Interviewer: The target is a DUF1127 domain-containing protein from Rhodobacterales: MAYYTQSHVASSSLIERALATTAQFLDKAAQRYAKHRVYRETYNELAALGDRDLNDLGLSRAMIRGLALEAAEKFAET

The starting antibody Fv, numbered sequentially along its heavy chain (HC) and light chain (LC), is: VH: QVQLQQSDAELVKPGASVKISCKASGYTITHFQMHWVKQKPEQGLEWIGYIALYNGKAKYNEKFKGKATLTADKSSSTAYMQLNSLTSEDSAVYFCKMRAMAYWGQGTTLTVSS VL: DIVMTQSQKFMSTSLGNRVSVTCKASQNVKNYLAWFQQKPGQSPKTLIYSASNRASGVPDRFTGSGSGTDFTLTINNVQSEDLAEYFCQQTNSSPYTFGGGTKLEIK

Backbone model:
């Protein structure tokens, strides 16, 4: 009686904690991937602008990386 | 993923005006150009112009100056195109797009009935 | 205005083949050239920007090449879902003009 009861309770609780830990890890990995995706997409959009378009908008190519990082950080805050 | 969602199809009378919207979802697009493109049935594509959400600056194809007015609401990540003094030549599908992103808006069909 | 010419309006090919769509600009557009795909009944999709950069999510069997005035979109290992019309656009000088399109048929 005690062996089965203790074994079943401990086994179920350990499985639940393992699943929760795995889910938390996967969620954090997905968040990091999504943040990287925002960075890449923002960078690609700005990098595709011609020199004339950049100048008209008051931007330089040196600013592009910083703006993409900013967009990714703002995304991650939500 | 960023997605571009356009407003529904419009059926309007000649001489009227319409305002087509393009909402970006997935992240804030404060530093992007939103481009607008016209496609008439069985015809090619024409670039109308763009608007940059971060400073509200627009650039137009000369052909569409006076016809189209581009605006944006930065807080809602939405770009707008108003078409004025509509004629049958304005009947077309209108798309919004970003410069490098693969997916365009789904298109907004405008029908100007005579 | 810069005229973008796609000299082949129609092309036919077979599955697995390699096909090249050409686009010629009337003036030097540097590398400011994009390629789009439009399948029947759908909105266009950007394949290539800046002449050779693949948009995110586009299969690597699509490649862009060229600079200046002569540009090529190459589709390797053509698949049935590649049945579409392909357009080029220059974004060097306003107005940002499109080519007339090339319809690809799969036999």
């Amino acid at each position: 009686m005690a062996y089965y009861t203790q074994s079943h309770v401990a086994s179920s609780s350990l499985i639940e904690r393992a699943l929760a830990t795995t889910a938390q890890f996967l969620d954090k990995a997905a968040q990091r991937y999504a943040k990287h995706r925002v960075y890449r997409e923002t960078y690609n959009e700005l990098a595709a602008l011609g020199d004339r378009d950049l100048n008209d908008l008051g931007l330089s190519r040196a600013m592009i990386r910083g703006l993409a990082l900013e967009a990714a950080e703002k995304f991650a805050e939500t | 993923q960023v997605q571009l969602q356009q407003s529904d199809a419009e059926l309007v009378k000649p001489g009227a005006s319409v305002k087509i919207s393009c909402k970006a979802s997935g992240y804030t697009i404060t530093h992007f150009q939103m481009h607008w493109v016209k496609q008439k049935p069985e015809q090619g594509l024409e670039w109308i112009g763009y608007i940059a959400l971060y400073n509200g600056k627009a650039k137009y194809n000369e052909k569409f100056k006076g016809k189209a007015t581009l605006t944006a609401d930065k807080s809602s990540s939405t770009a707008y195109m108003q078409l004025n003094s509509l004629t049958s030549e304005d009947s077309a599908v209108y798309f919004c797009k970003m410069r490098a992103m693969a997916y365009w808006g789904q298109g907004t069909t405008l029908t100007v009935s005579s | 205005d810069i005229v973008m010419t796609q000299s082949q309006k129609f092309m036919s090919t077979s599955l697995g083949n390699r096909v090249s769509v050409t686009c010629k600009a009337s003036q030097n557009v540097k590398n400011y050239l994009a390629w789009f795909q439009q399948k029947p009944g759908q909105s266009p999709k950007t394949l290539i920007y800046s002449a050779s950069n693949r948009a995110s999510g586009v299969p690597d069997r699509f490649t862009g090449s060229g600079s200046g005035t002569d540009f090529t979109l190459t589709i390797n290992n053509v698949q049935s879902e590649d049945l579409a019309e392909y357009f080029c656009q220059q974004t060097n000088s306003s107005p940002y003009t499109f080519g007339g399109g090339t319809k690809l048929e799969i036999k």

Designer: Every structure and outcome here is a computational prediction, judged at the binding interface, and none is a measurement.

Interviewer: Could HC Y54F together with LC S50K boost predicted affinity for the target?

Designer: Yes, the pair is predicted to boost binding. The starting antibody has no reliable placement on the target, whereas this design does. HC Phe54, in CDR-H2, rests against target Leu57, a natural pairing of nonpolar side chains. LC Lys50, in CDR-L2, hydrogen-bonds to the backbone of target Ala47 and touches Ala48, although it sits near the similarly charged target Arg61. Neither edit can take the credit alone, and both go into the working design.

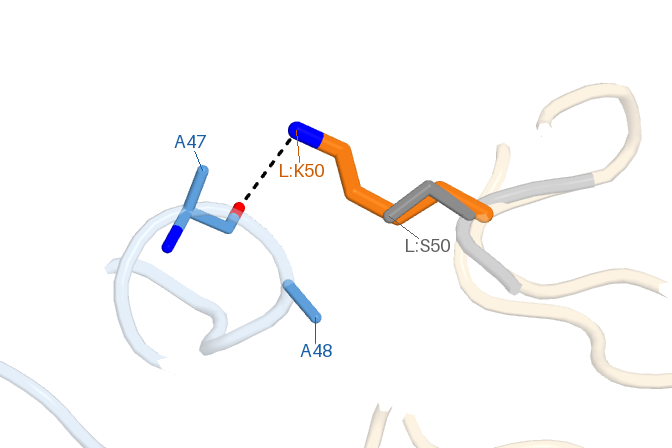
LC S50K beside target Ala47 and Ala48, with the old side chain gray, the new one orange and target residues blue. In every panel, a dashed line is a polar contact in that particular model; the text goes by what most predictions agree on, which may be fewer bonds.

Interviewer: How does LC N92Y stack up against the working design?

Designer: Roughly level in predicted binding. LC Asn92, in CDR-L3, makes a backbone hydrogen bond to target Arg52, while tyrosine finds no lasting partner. Meanwhile HC Gln33 gains contact with target Leu57. Either the lost bond matters little or the changes offset each other. Asparagine stays.

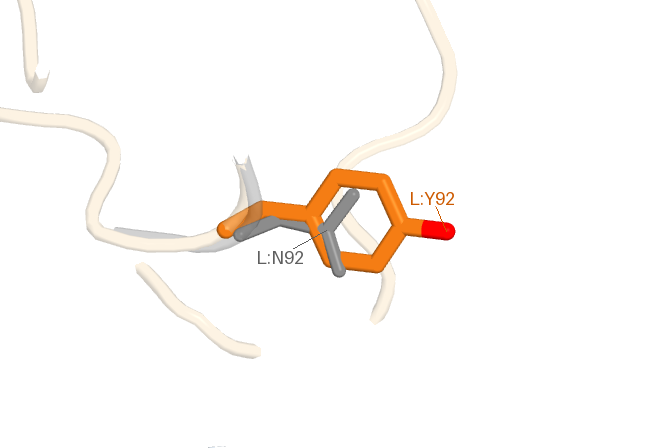
LC N92Y, with no target residue near enough to be drawn.

Interviewer: Is HC A100N an upgrade or a downgrade for binding?

Designer: A large predicted downgrade. HC Ala100, in CDR-H3, lies against target Asn44 and Glu45, and its backbone hydrogen-bonds to that glutamate. With asparagine, the antibody cannot be placed reliably. A position so close to the target helix probably lacks room for a larger, polar side chain.

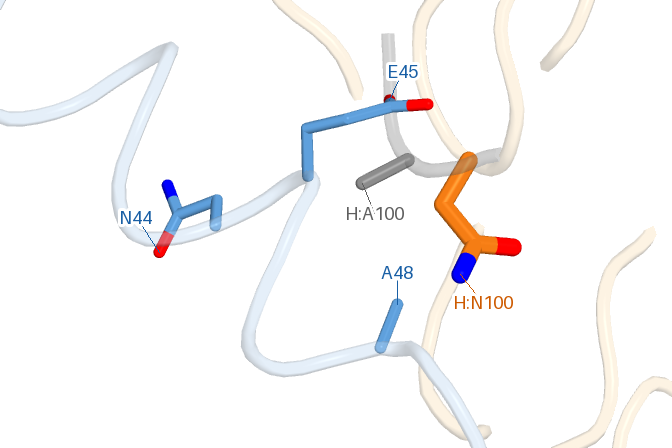
HC A100N with target Asn44, Glu45 and Ala48.

Interviewer: Does combining HC Y27F and HC K59H weaken binding?

Designer: Yes, it is predicted to. HC Tyr27, in CDR-H1, touches target Val38 and Phe75, and HC Lys59, in CDR-H2, forms salt bridges with target Asp53 and Asp56. The edited design has no dependable binding arrangement. Histidine is mostly uncharged at neutral pH, so losing those bridges is a plausible cause, but the effects of the edits cannot be separated.

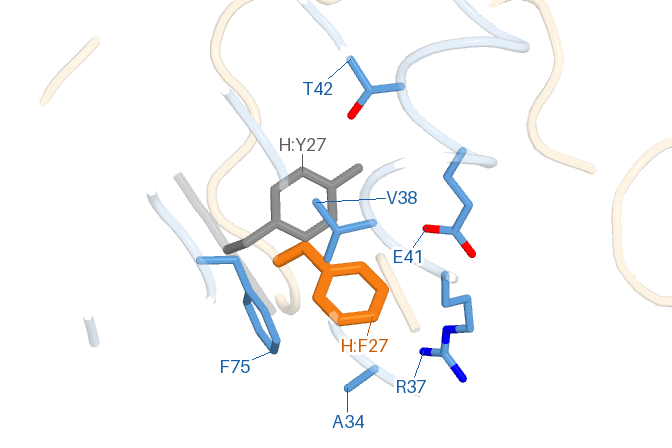
HC Y27F among target residues including Val38, Glu41 and Phe75.

Interviewer: What would you expect HC R99W to do to binding strength, if anything?

Designer: Weaken it greatly, going by the prediction. HC Arg99, in CDR-H3, forms a salt bridge with target Asp53, lies along Ala48 and Leu49, and hydrogen-bonds through its backbone to Glu45. With tryptophan, the modelled complex becomes uncertain. The site seems to suit a flexible chain with a positive tip, which a rigid, neutral ring cannot imitate.

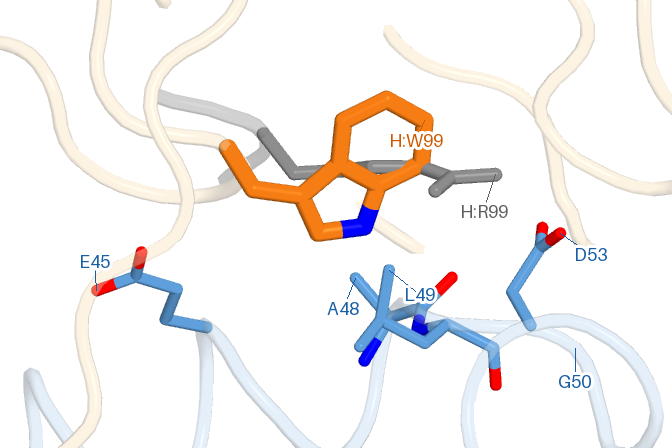
HC R99W near target Glu45, Ala48, Leu49 and Asp53.

Interviewer: How does HC Q33E look for binding?

Designer: Very poor, as predicted binding deteriorates sharply. HC Gln33, in CDR-H1, rests on target Leu49, and glutamate leaves the antibody without a convincing placement. The side chains are nearly the same shape, which points to charge. A carboxylate is probably costly beside a leucine and close to the negative target Asp53.

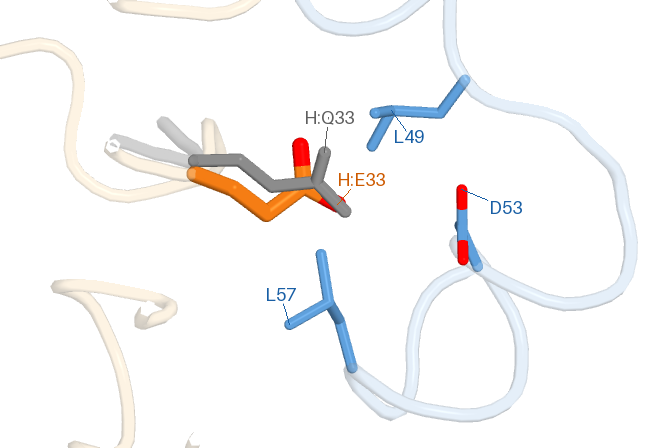
HC Q33E laid onto the earlier design's pose, with target Leu49, Asp53 and Leu57.

Interviewer: Could LC Y49S boost predicted affinity?

Designer: No, it is predicted to reduce binding severely. LC Tyr49 is a framework residue, yet it leans on target Ala48. With serine, no trustworthy complex emerges. Serine is presumably too short to cover the helix surface that the ring reaches.

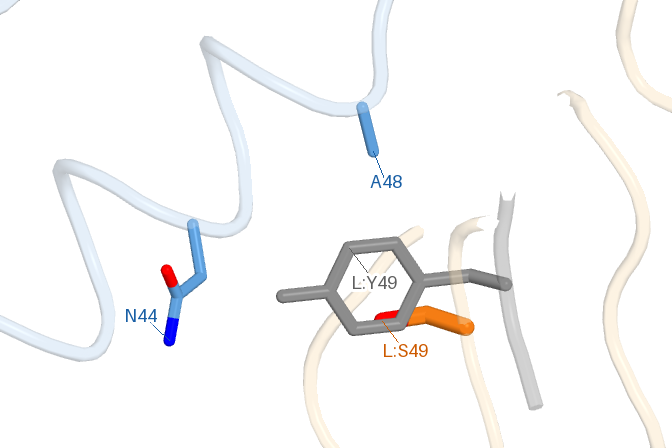
LC Y49S with target Asn44 and Ala48.

Interviewer: How does LC Y49W compare with the working design?

Designer: It comes out ahead in predicted binding. Where tyrosine touches only target Ala48, tryptophan spreads across Asn44, Ala47 and Ala48, although LC Lys50 gives up its own contact with target Ala48. The small alanines probably leave a shallow surface that suits a broad, flat ring. LC Trp49 joins the working design.

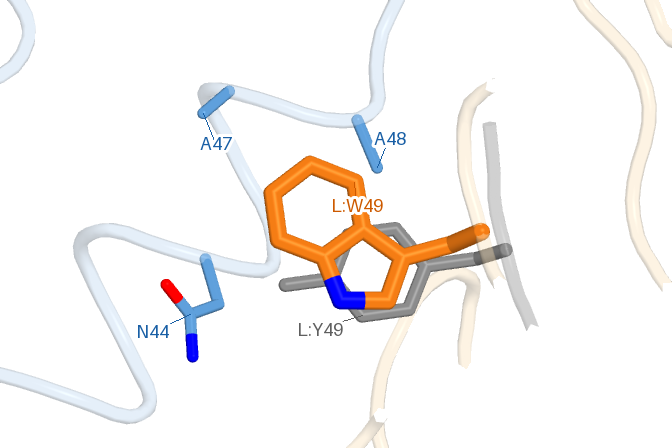
LC Y49W with target Asn44, Ala47 and Ala48.

Interviewer: For binding, is HC H31Y an upgrade or a downgrade?

Designer: A predicted upgrade. HC His31, in CDR-H1, contacts target Leu46 and Leu67. Tyrosine keeps those, reaches Thr42 and Glu70, and hydrogen-bonds to Glu70. Elsewhere, HC Phe32 gains contact with target Glu41, and HC Tyr50 now touches and hydrogen-bonds to target Asp53. The larger ring appears to span this helical surface more fully. This edit is carried forward.

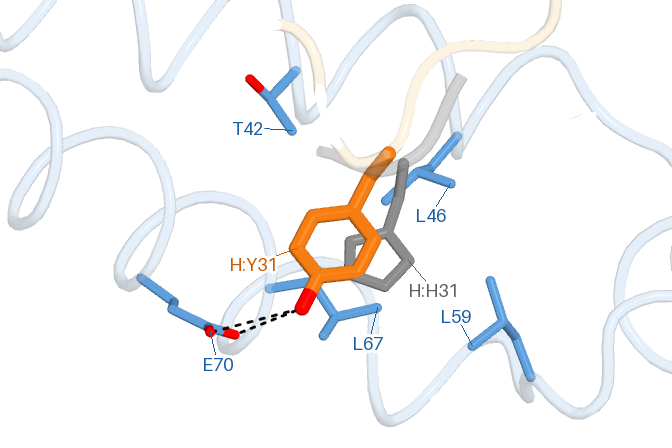
HC H31Y near target Thr42, Leu46, Leu67 and Glu70.

Interviewer: Does HC F54D weaken binding?

Designer: Yes, by a wide margin in the prediction. HC Phe54 now covers target Leu57 and Leu59, while aspartate holds on to neither. HC Tyr31 also loses its packing against target Thr42 and Glu70, and HC Phe32 leaves target Glu41. A short, charged side chain is probably a bad match for this leucine patch.

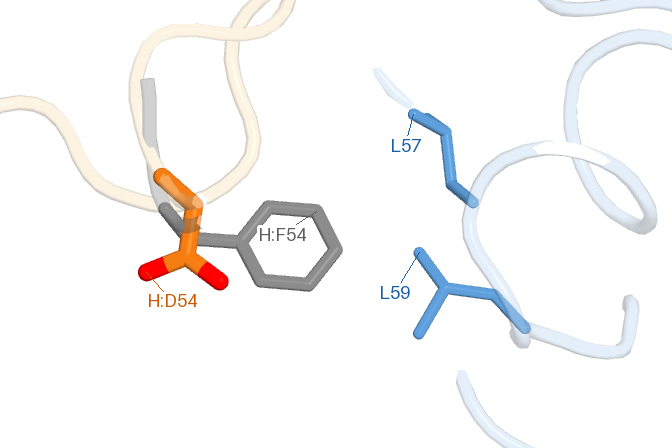
HC F54D with target Leu57 and Leu59.

Interviewer: What would you expect from HC Y27D combined with LC W49L?

Designer: Weaker predicted binding. HC Tyr27 lies against target Val38, Glu41 and Phe75 and hydrogen-bonds to Glu41. Aspartate keeps the Val38 contact and gains a salt bridge with target Arg37, but brings a negative charge near Glu41. LC Leu49 loses the tryptophan's hold on target Asn44, Ala47 and Ala48. HC Thr28 picks up target Phe75, while HC Phe54 loses target Leu57. The gains apparently fail to cover the losses, though neither edit can be blamed alone.

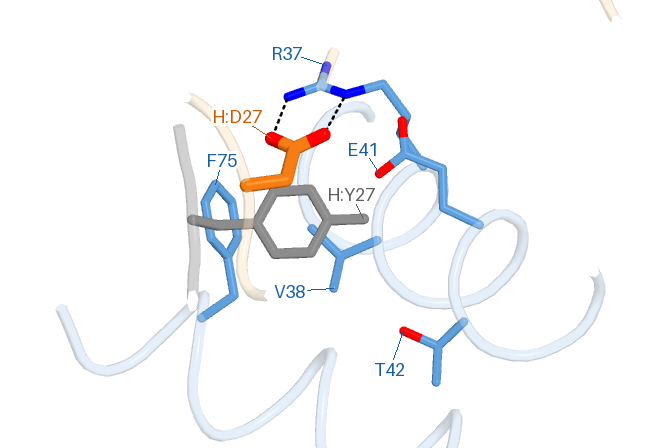
HC Y27D near target Arg37, Val38, Glu41 and Phe75.

Interviewer: How does HC Y31F look?

Designer: Unremarkable, with predicted binding about the same. Phenylalanine loses the hydrogen bond to target Glu70 but still touches Thr42, Leu46, Leu67 and Glu70, and adds Ala71. That suggests tyrosine's advantage over histidine comes mainly from the fit of its ring. The working design keeps tyrosine.

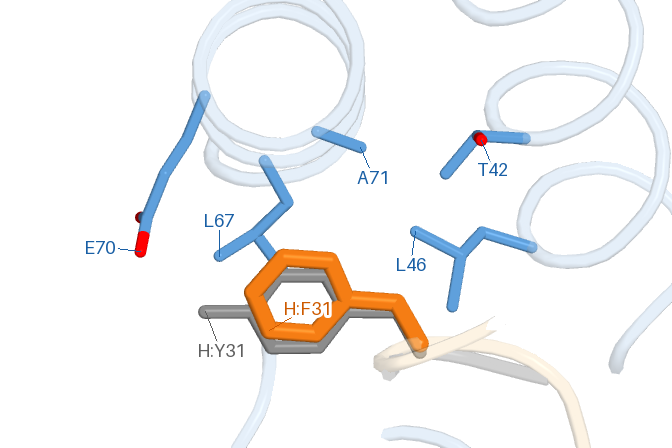
HC Y31F with target Thr42, Leu46, Leu67, Glu70 and Ala71.

Interviewer: Could HC Q33V boost predicted affinity?

Designer: No, binding is expected to stay level. Glutamine sits against target Leu49 and Leu57, which valine only grazes. HC Asn55 gains a hydrogen bond to the backbone of target Leu57, and HC Lys57 also meets that leucine, but HC Phe32 loses target Glu41, Thr42 and Glu45. Tolerance of neutral valine supports the idea that glutamate's problem here is its charge. Glutamine stays.

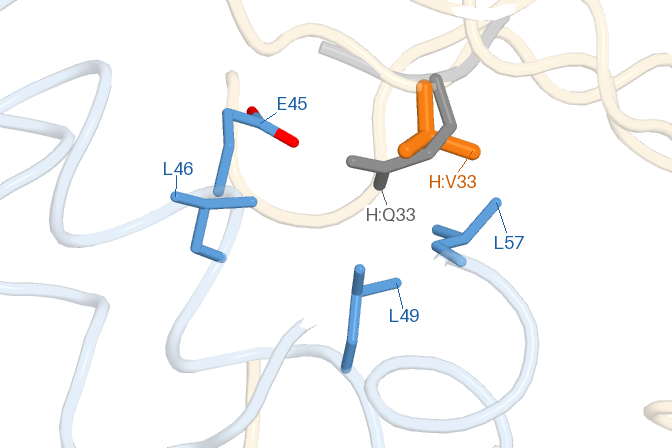
HC Q33V with target Glu45, Leu46, Leu49 and Leu57.

Interviewer: How does HC Y50N with LC K50F stack up against the working design?

Designer: Far behind it in predicted binding. HC Tyr50, in CDR-H2, touches and hydrogen-bonds to target Asp53, and LC Lys50 bonds to the backbone of target Ala47. Neither replacement keeps a stable contact. The antibody shifts, and HC Tyr31 and HC Phe32 lose some packing. Removing the positive charge near target Arg61 seems insufficient to compensate, and each edit's share of the loss is unknown.

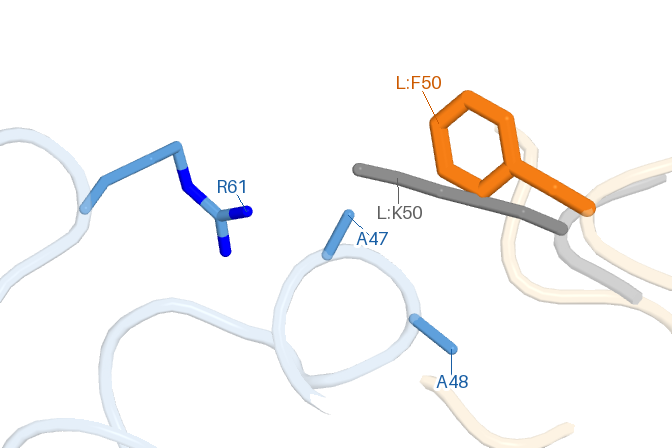
LC K50F with target Ala47, Ala48 and Arg61.

Interviewer: Is HC F54G an upgrade or a downgrade?

Designer: A downgrade in modelled binding. Glycine has no side chain to cover target Leu57 and Leu59. HC Tyr31 also loses contact with target Thr42 and Leu46, along with its hydrogen bond to Glu70. The drop is smaller than with aspartate, so leaving the leucines uncovered may cost less than offering them a charge.

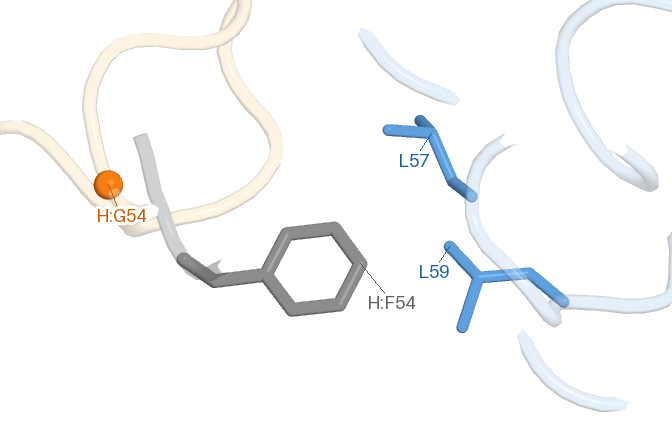
HC F54G with target Leu57 and Leu59.

Interviewer: Does LC Y96F weaken binding?

Designer: Yes, it is expected to weaken it greatly. LC Tyr96, in CDR-L3, hydrogen-bonds to target Asp53. Phenylalanine still touches the aspartate but cannot make that bond, and new contacts from LC Tyr32 to target Ala48 and Leu49 do not make up for it. Unlike the hydroxyl of HC Tyr31, this one seems crucial, perhaps because an enclosed carboxylate needs polar partners to replace water.

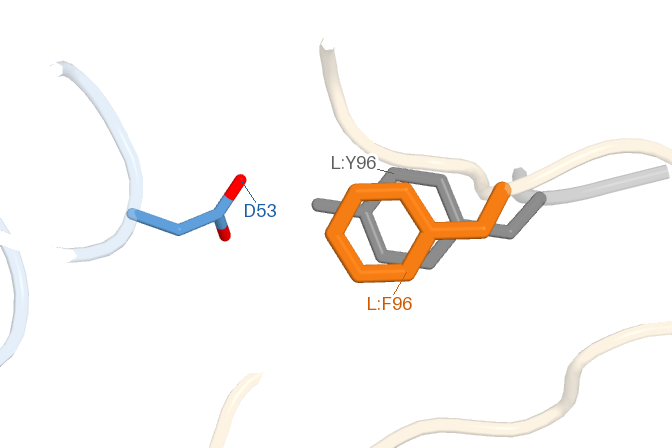
LC Y96F with target Asp53.

Interviewer: What would you expect HC F32I to do to binding?

Designer: It is predicted to weaken it. HC Phe32, in CDR-H1, lies across target Glu41, Thr42 and Glu45, whereas isoleucine makes no persistent contact. Neighbouring HC Tyr31 loses target Thr42 and Glu70, although HC Lys57 gains target Leu57. The flat ring may both cover the helix and steady its own loop better than a branched side chain can.

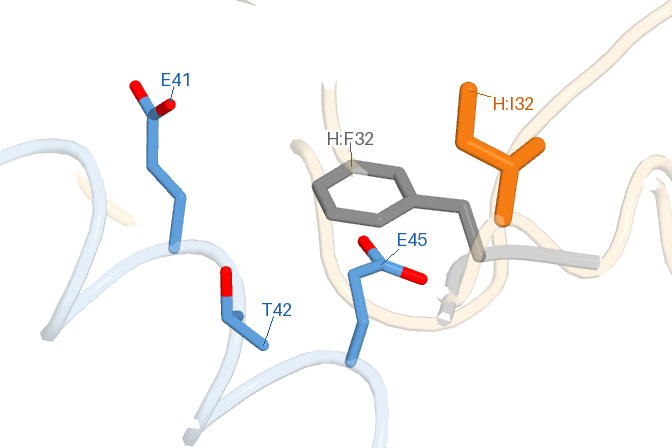
HC F32I with target Glu41, Thr42 and Glu45.

Interviewer: Which design is best overall?

Designer: The one carrying HC H31Y, HC Y54F, LC Y49W and LC S50K, which is predicted to bind far better than the starting antibody: VH: QVQLQQSDAELVKPGASVKISCKASGYTITYFQMHWVKQKPEQGLEWIGYIALFNGKAKYNEKFKGKATLTADKSSSTAYMQLNSLTSEDSAVYFCKMRAMAYWGQGTTLTVSS VL: DIVMTQSQKFMSTSLGNRVSVTCKASQNVKNYLAWFQQKPGQSPKTLIWKASNRASGVPDRFTGSGSGTDFTLTINNVQSEDLAEYFCQQTNSSPYTFGGGTKLEIK

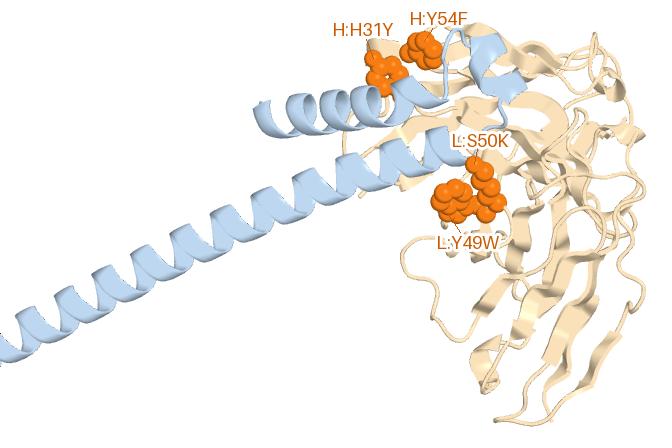
The whole final complex, with the target pale blue, the binder pale orange and side chains that differ from the start as orange spheres.

Interviewer: What does this target want from a binder?

Designer: The predictions favor positive charges and hydrogen-bond donors around target Asp53. HC Arg99 and HC Lys59 supply the salt bridges, and HC Tyr50 and LC Tyr96 the hydroxyls, with the clearest evidence for HC Arg99 and LC Tyr96.

Around that polar centre, they favor aromatic rings: HC Phe54 on target Leu57 and Leu59, tyrosine or phenylalanine at HC position 31 against target Leu46 and Leu67, HC Phe32 along target Glu41, Thr42 and Glu45, and LC Trp49 over target Asn44, Ala47 and Ala48. HC Tyr27 and LC Lys50 look worth keeping, though their evidence comes only from paired edits. HC position 100 appears to need a small residue such as alanine, and HC position 33 a neutral one such as glutamine or valine.

They argue against negative charge at HC positions 33 and 54, extra bulk at HC position 100, swapping the contacting rings for small or branched side chains, and depriving target Asp53 of its polar partners.